Comparing nanobody variants against a Pseudomonas prophage protein

A lone tryptophan stands out on the helical surface that served as the binding site in this study. The target was a protein of the Pseudomonas prophage PSSB64-02, possibly a single domain of it, and the binder was a nanobody.

Target sequence: MTLHQATIDEARDCARLFRLGRDIEGALKMVELIDRSMPLLGEMSAVDQAKGAQVLGEILACQERQDWIGLADWLEVEFVELF

Starting nanobody: EVQLVESGGGLVQPGGSLRLSCAASGFRIQFRGMSWVRQAPGKGLEWIGRIRVPGNTEYNPSLKSLVTISRDNSKNTLYLQMNSLRAEDTATYYCARELPIFLFPPPSPLDALDYWGQGTTVTVSS

The two are predicted to dock like this:
Amino acid sequence: MTLHQATIDEARDCARLFRLGRDIEGALKMVELIDRSMPLLGEMSAVDQAKGAQVLGEILACQERQDWIGLADWLEVEFVELF
Amino acid sequence: EVQLVESGGGLVQPGGSLRLSCAASGFRIQFRGMSWVRQAPGKGLEWIGRIRVPGNTEYNPSLKSLVTISRDNSKNTLYLQMNSLRAEDTATYYCARELPIFLFPPPSPLDALDYWGQGTTVTVSS
């Protein structure tokens, strides 16, 4: 299993937690996900890094307004597309 | 191994301008929210503002006209530009990294910060 595929799987697991209403577990897993994915994003092209920053910004905006379903949608679709 | 090192502080005359730098290592500032905070002698911490991951900024309303936050992602460096400085702007200035997420809206922007620099001192005096 590649590091990219492991990241995708973790993002999907995280999204599942948010969809199940397990917000605390989802948030804790998302912290780990972000920390592990930053080096992978940093190795990408400048264009892909900028896209990654935009996607991460949208995920954080969902969290700020407590839109957990929107956050799960961003994780499952846009975030996984980065890898 | 996260480090934040502020520089650029010193003595400046009233009405002057100063740019502070914050060199980050151990993470990429492009992918984390970052804040500037200050503490005047004998006073509490005052949040100045932040730069968000996409690059947009937000400021303490009382300081908005006096400060500008920017960053240079290629140098992994955060900046604080201060203009029209007054004696009351004398303080230690800190840069700080934001937590990646919050389970609840924080009571204060200061509660959102997980790593702090050592600070750089600005003295505004004639």
């Amino acid at each position: 299993m590649t590091l990219h595929q492991a990241t995708i799987d973790e993002a999907r697991d995280c999204a599942r937690l948010f969809r199940l209403g397990r917000d605390i577990e989802g948030a804790l897993k998302m912290v780990e996900l972000i920390d592990r994915s930053m080096p992978l994003l940093g190795e990408m092209s400048a264009v892909d890094q900028a896209k990654g920053a935009q996607v991460l910004g949208e995920i954080l905006a969902c969290q700020e307004r407590q839109d957990w379903i929107g956050l799960a949608d961003w994780l499952e679709v846009e975030f996984v597309e980065l890898f | 191994e996260v480090q934040l090192v502020e520089s650029g502080g010193g003595l400046v005359q009233p009405g002057g301008s100063l740019r502070l730098s914050c060199a980050a290592s151990g993470f990429r500032i492009q992918f984390r929210g970052m804040s500037w905070v200050r503490q005047a002698p004998g006073k509490g911490l005052e949040w100045i503002g932040r730069i968000r991951v996409p690059g947009n900024t937000e400021y303490n309303p009382s300081l908005k006209s006096l400060v500008t936050i920017s960053r240079d992602n290629s140098k992994n460096t955060l900046y604080l530009q201060m203009n029209s400085l007054r004696a009351e702007d004398t303080a230690t200035y800190y840069c700080a990294r934001e937590l990646p997420i919050f389970l609840f809206p924080p009571p204060s922007p200061l509660d959102a910060l997980d790593y702090w620099g050592q600070g750089t001192t600005v003295t505004v005096s004639s």

All structures were predicted, and all outcomes were calculated from the modelled interface rather than measured. Residues are numbered sequentially along each chain, without an antibody numbering scheme.

In the starting model, the nanobody's first binding loop, CDR1, lay against target M38, L41, Q49 and A53. CDR2 met the helix carrying target A53 through E64, and CDR3 covered target A27, M30, V31, I34 and Q63. Each round altered the incumbent, the best design so far, and was judged against it. Substitutions always refer to the nanobody.

Round 1 tested F102D in CDR3, where the phenylalanine's backbone formed a hydrogen bond with target Q63. The calculation disfavored it, and the starting design stayed. The variant could not be placed reliably. Since aspartate offers the same backbone groups, the likely trouble was the added charge or the lost nonpolar surface.

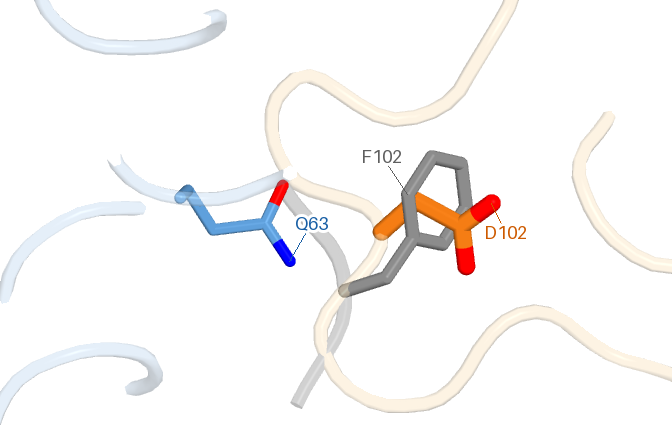
F102D beside target Q63, with the old side chain in gray, the new one in orange and the target in blue. Here and below, any dashes link polar atoms that lie close in one sampled model; some don't hold up in repeat predictions, and the text doesn't count them.

Round 2 made F31V/R32V in CDR1. F31 had rested on target M38, L41, Q49 and A53, while R32 only grazed target D35. The pair brought a large predicted loss and was dropped. No dependable pose emerged. Valine may be too short to replace the ring, but the two substitutions could not be judged separately.

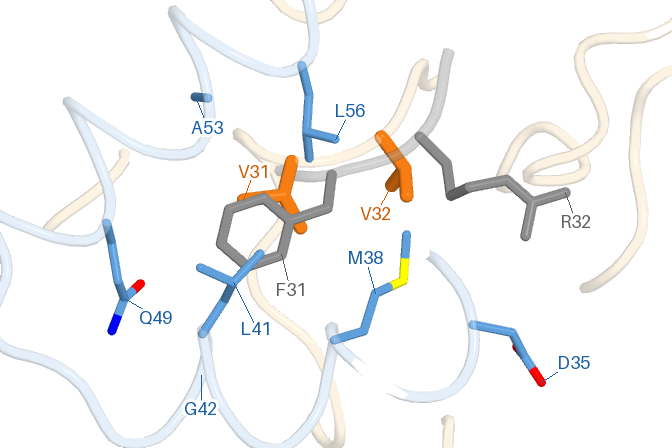
F31V/R32V with target D35, M38, L41, Q49 and A53.

Round 3 tried P105L at a CDR3 proline with no consistent target contact. It was inferior by the score and was set aside. The pose was uncertain, so contacts offer no explanation, although proline's rigidity may help shape the loop.

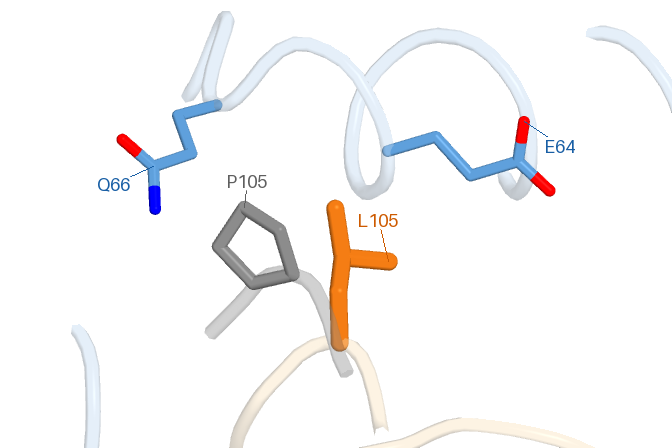
P105L near target E64 and Q66.

Round 4 introduced N56G in CDR2, at another residue without a lasting target contact. The calculation favored it, and it became the incumbent. Glycine made no steady contact either, but nanobody P54 shifted from target G57 to A53 and Q54, and nanobody R28 gained a hydrogen bond to target Q49. Glycine permits unusual backbone angles, which may have let the loop settle differently.

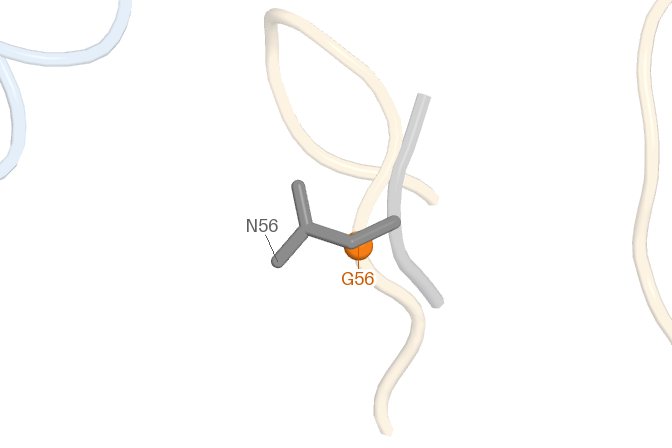
N56G, with no target residue near enough to be drawn.

Round 5 combined R28K/L103H. In CDR1, R28 had leaned on target G42 and hydrogen-bonded to its backbone and to Q49. In CDR3, L103 had touched target A27 and L28. The result was a predicted gain, and both were carried forward. K28 kept only the packing on G42, whereas H103 hydrogen-bonded to target D23 and lay against D23, I24 and W68. Nanobody R32 also gained a salt bridge to target D35. Histidine's polar ring plausibly suits a patch mixing acidic and nonpolar groups, though neither substitution was tested alone.

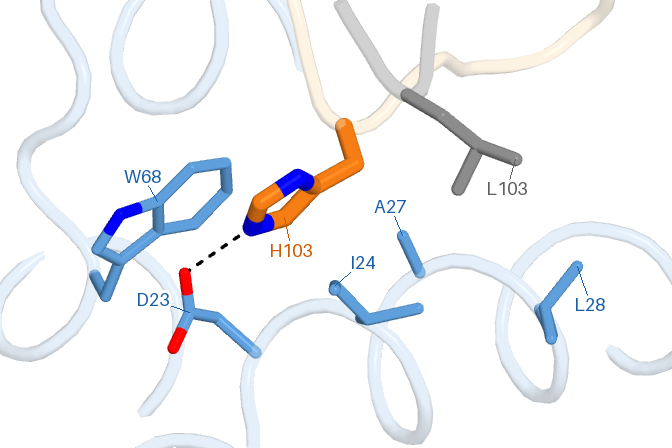
L103H among target D23, I24, A27, L28 and W68.

Round 6 made F102E, replacing a residue that both hydrogen-bonded to target Q63 and rested against it. This was predicted to be severely damaging, and the incumbent stood. The model gave no trustworthy placement. As with aspartate, an acidic side chain appeared unsuitable here.

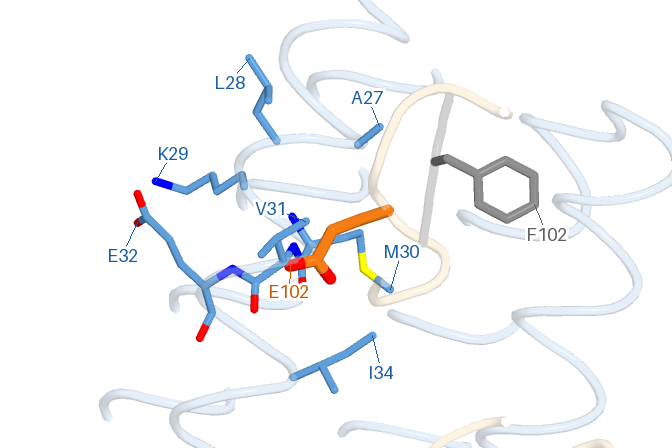
F102E overlaid on the incumbent's pose, with target A27, M30, V31, E32 and I34.

Round 7 tested F31N, changing the ring that lay on target M38, L41, Q49 and A53. The calculation strongly disfavored it, and it was discarded. No reliable complex was obtained. A small polar amide probably cannot cover the methionine and leucine as phenylalanine does.

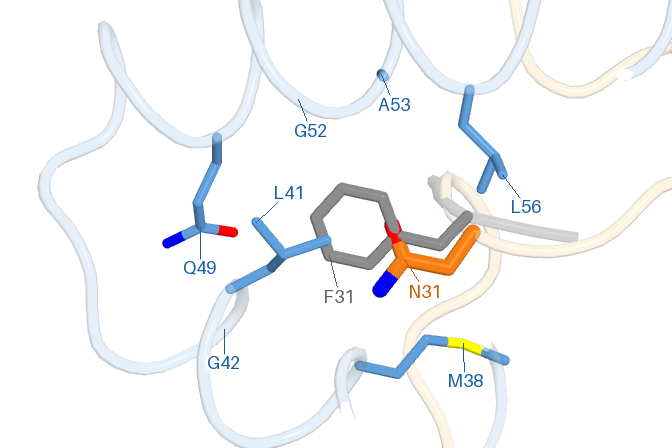
F31N overlaid on the incumbent's pose, with target M38, L41, Q49 and A53.

Round 8 paired R50Y/F102L. R50 in CDR2 had formed a salt bridge with target E64, and F102 had contacted target Q63. The variant was far inferior by the score and was not kept. Y50 found no stable partner, while L102 retained the backbone hydrogen bond without the packing. Losing the charge pair was a plausible cause, but this round alone could not establish that.

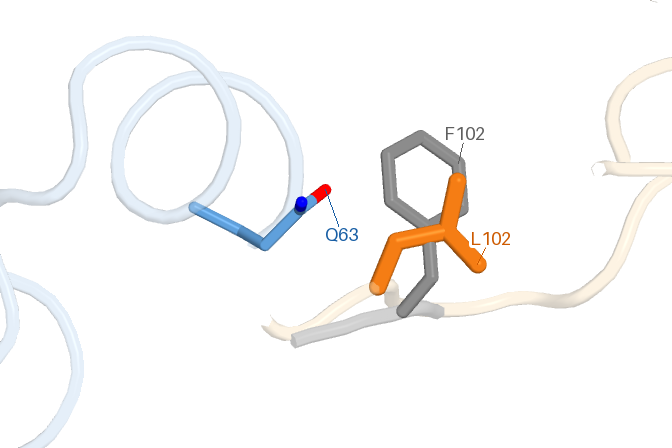
F102L next to target Q63.

Round 9 tried F31R/F102P, altering the rings on the target's M38 and L41 patch and on its Q63. The pair was expected to hurt greatly, so the incumbent remained. Its binding geometry was unresolved. Arginine brings charge to a largely nonpolar patch, and proline constrains a backbone that had been hydrogen bonding, so either could have been responsible.

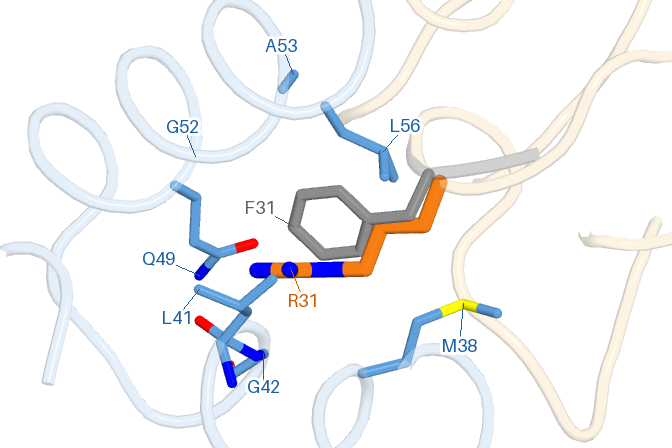
F31R overlaid on the incumbent's pose, with target M38, L41, Q49 and A53.

Round 10 made Q30F/I101L. Q30 in CDR1 had touched target Q49 and A53, and I101 in CDR3 had sat among target M30, V31, L60 and Q63. A large predicted loss ruled the pair out. Without a credible pose, the effect of added bulk at 30 could not be told from that of altered branching at 101.

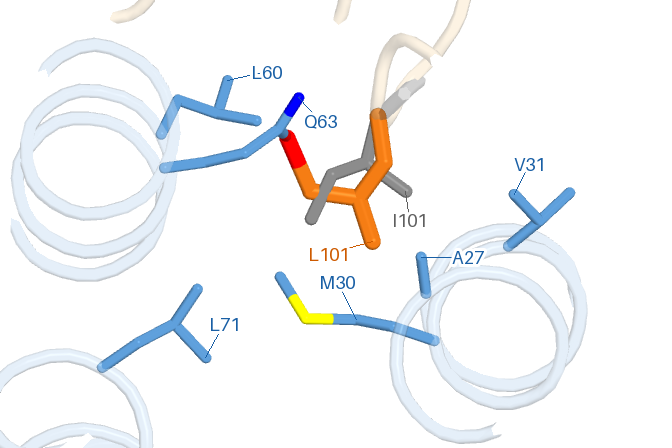
I101L among target A27, M30, V31, L60, Q63 and L71.

Round 11 tested I101F, changing that same isoleucine between target M30, V31, L60 and Q63. The calculation strongly favored it, making it the new incumbent. F101 gave up V31 but kept the other partners and added target F18, A27, I34, W68 and L71. The larger ring apparently filled a hydrophobic pocket between the helices that isoleucine had only partly occupied.

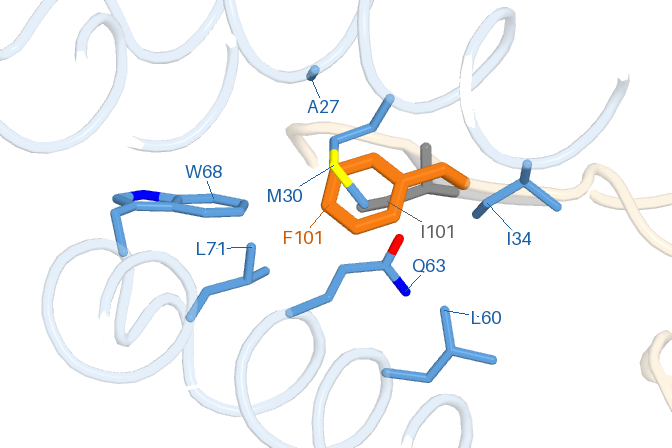
I101F among target A27, M30, I34, L60, Q63, W68 and L71.

Round 12 combined K28L/F101L, replacing the lysine on target G42 and the ring in the pocket. This was predicted to be highly damaging and was rejected. L28 moved to target M38, and L101 reached only target A27, M30 and Q63. Poorer filling of the pocket probably contributed, and new contacts from nanobody Q30 and F31 did not compensate.

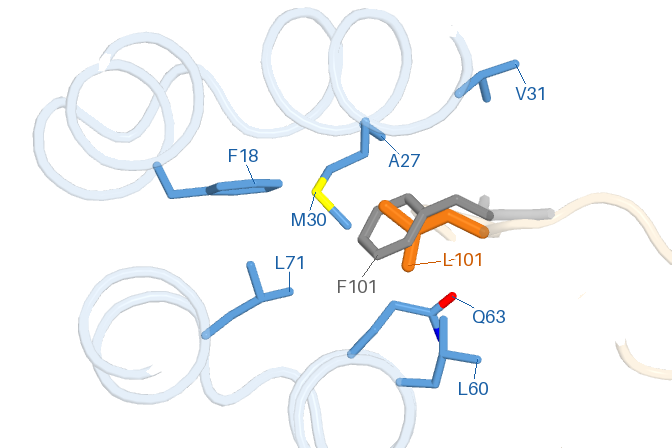
F101L with target F18, A27, M30, L60, Q63 and L71.

Round 13 tried F102L alone, at the phenylalanine against target Q63. It was predicted to be tolerated, ranking about level with the incumbent, which was retained. Leucine again preserved the backbone hydrogen bond. The ring thus seemed dispensable, pointing to R50Y as the likelier problem in round 8, although the neighbor at 101 had since changed.

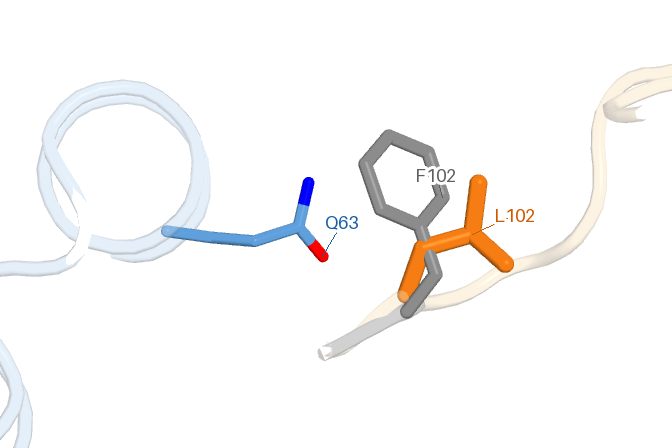
F102L beside target Q63.

Round 14 made F102G, removing the side chain beside target Q63 altogether. The variant was far inferior by the score and was dropped. It had no well-defined pose. Taken with the acidic and leucine variants, this suggests that the position needs nonpolar bulk, perhaps to steady the loop for its hydrogen bond.

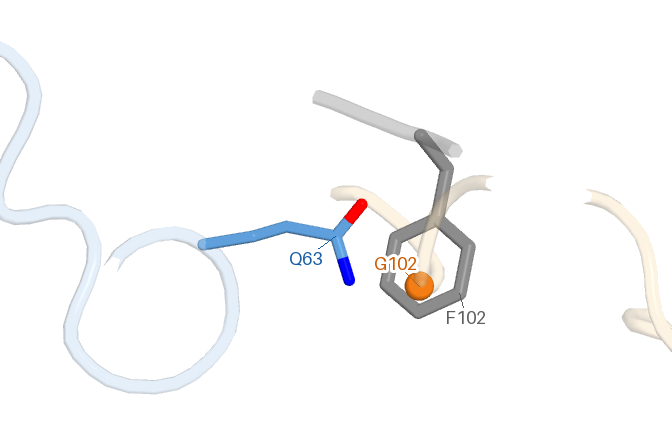
F102G overlaid on the incumbent's pose, with target Q63.

Round 15 paired R50Y/V53I in CDR2, where R50 had bridged to target E64 and V53 had lain on target A53, L56 and L60. The predicted loss was large, and the incumbent held. Y50 again lacked a steady contact, I53 traded target L60 for G57, and nanobody F31 picked up target L56. Both variants containing R50Y fared badly, which implicates the salt bridge without isolating it.

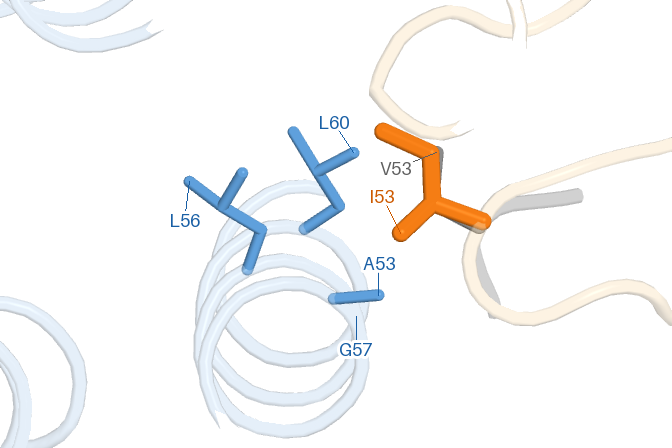
V53I with target A53, L56, G57 and L60.

Round 16 tested K28F at the lysine resting on target G42. The calculation was essentially indifferent, so lysine stayed. F28 touched target P39 as well as G42, and nanobody Q30 gained a hydrogen bond to target Q49. Extra contacts in this area seemed to be worth little.

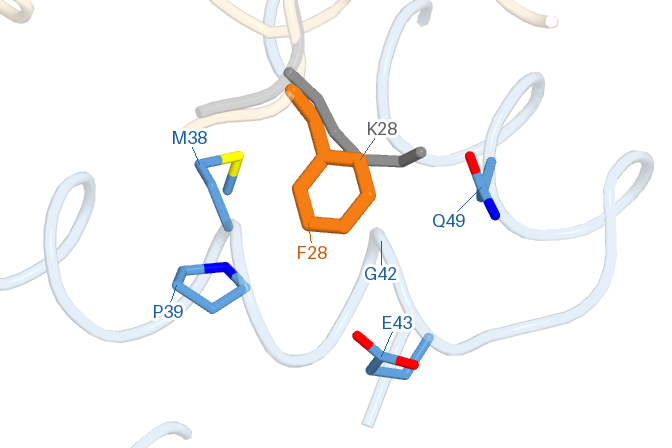
K28F near target M38, P39, G42, E43 and Q49.

Round 17 made K28N/F101S, changing the contact with target G42 and the ring that reached target F18, W68 and L71. The pair was strongly disfavored and was not adopted. N28 only brushed target M38 and Q49, S101 scarcely met the pocket walls, and nanobody H103 lost target W68, although R32 gained a contact with target M38. Small, polar serine most likely left the pocket unfilled, but a contribution from N28 cannot be excluded.

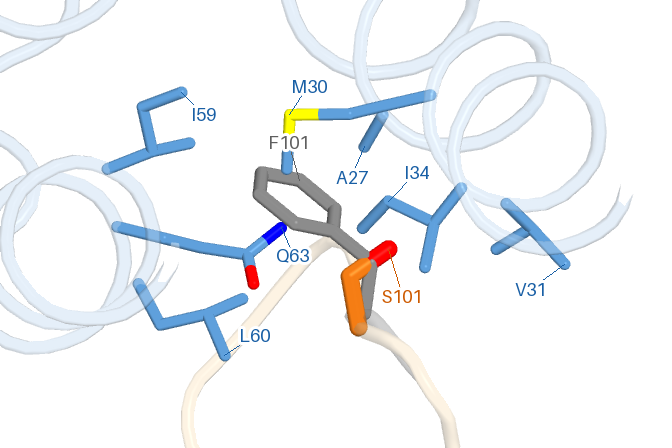
F101S among target A27, M30, V31, I34, L60 and Q63.

The best design overall was the incumbent from round 11, carrying R28K/N56G/I101F/L103H. It was far superior to the start by the score, and its interface was predicted with confidence.

Final nanobody: EVQLVESGGGLVQPGGSLRLSCAASGFKIQFRGMSWVRQAPGKGLEWIGRIRVPGGTEYNPSLKSLVTISRDNSKNTLYLQMNSLRAEDTATYYCARELPFFHFPPPSPLDALDYWGQGTTVTVSS

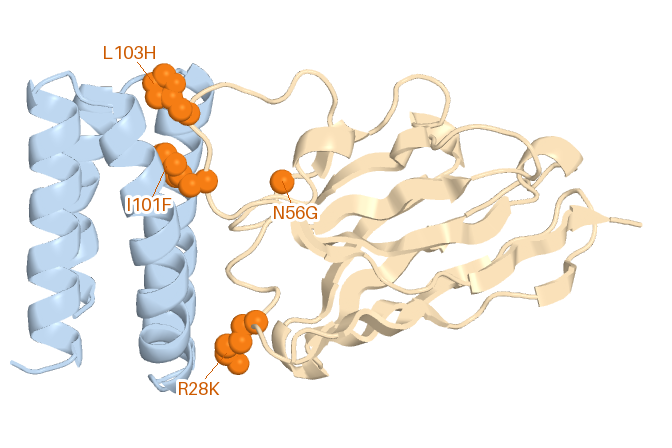
The final complex, with the target in pale blue, the nanobody in pale orange and the side chains that differ from the start as orange spheres.

Against this target, the predictions favor a binder with two aromatic anchors: F101 in the pocket lined by target F18, M30, I34, L60, W68 and L71, and F31 on target M38 and L41. Beside the pocket, they favor a bulky nonpolar residue at 102, either phenylalanine or leucine, with its backbone bonded to target Q63. Nanobody V53, P54 and P100 supply further nonpolar packing. The preferred models also meet the target's acidic residues with polar partners: R50 and R52 for target E64, R32 for target D35, and H103 for target D23.

Away from direct contact, the predictions favor glycine over asparagine at binder position 56 and proline over leucine at 105, while position 28 accepts lysine or phenylalanine against target G42. They argue against acids or glycine at 102 and a small polar residue at 31. Less directly, because the evidence came from paired substitutions, they also argue against shrinking F101 or giving up the charge of R50.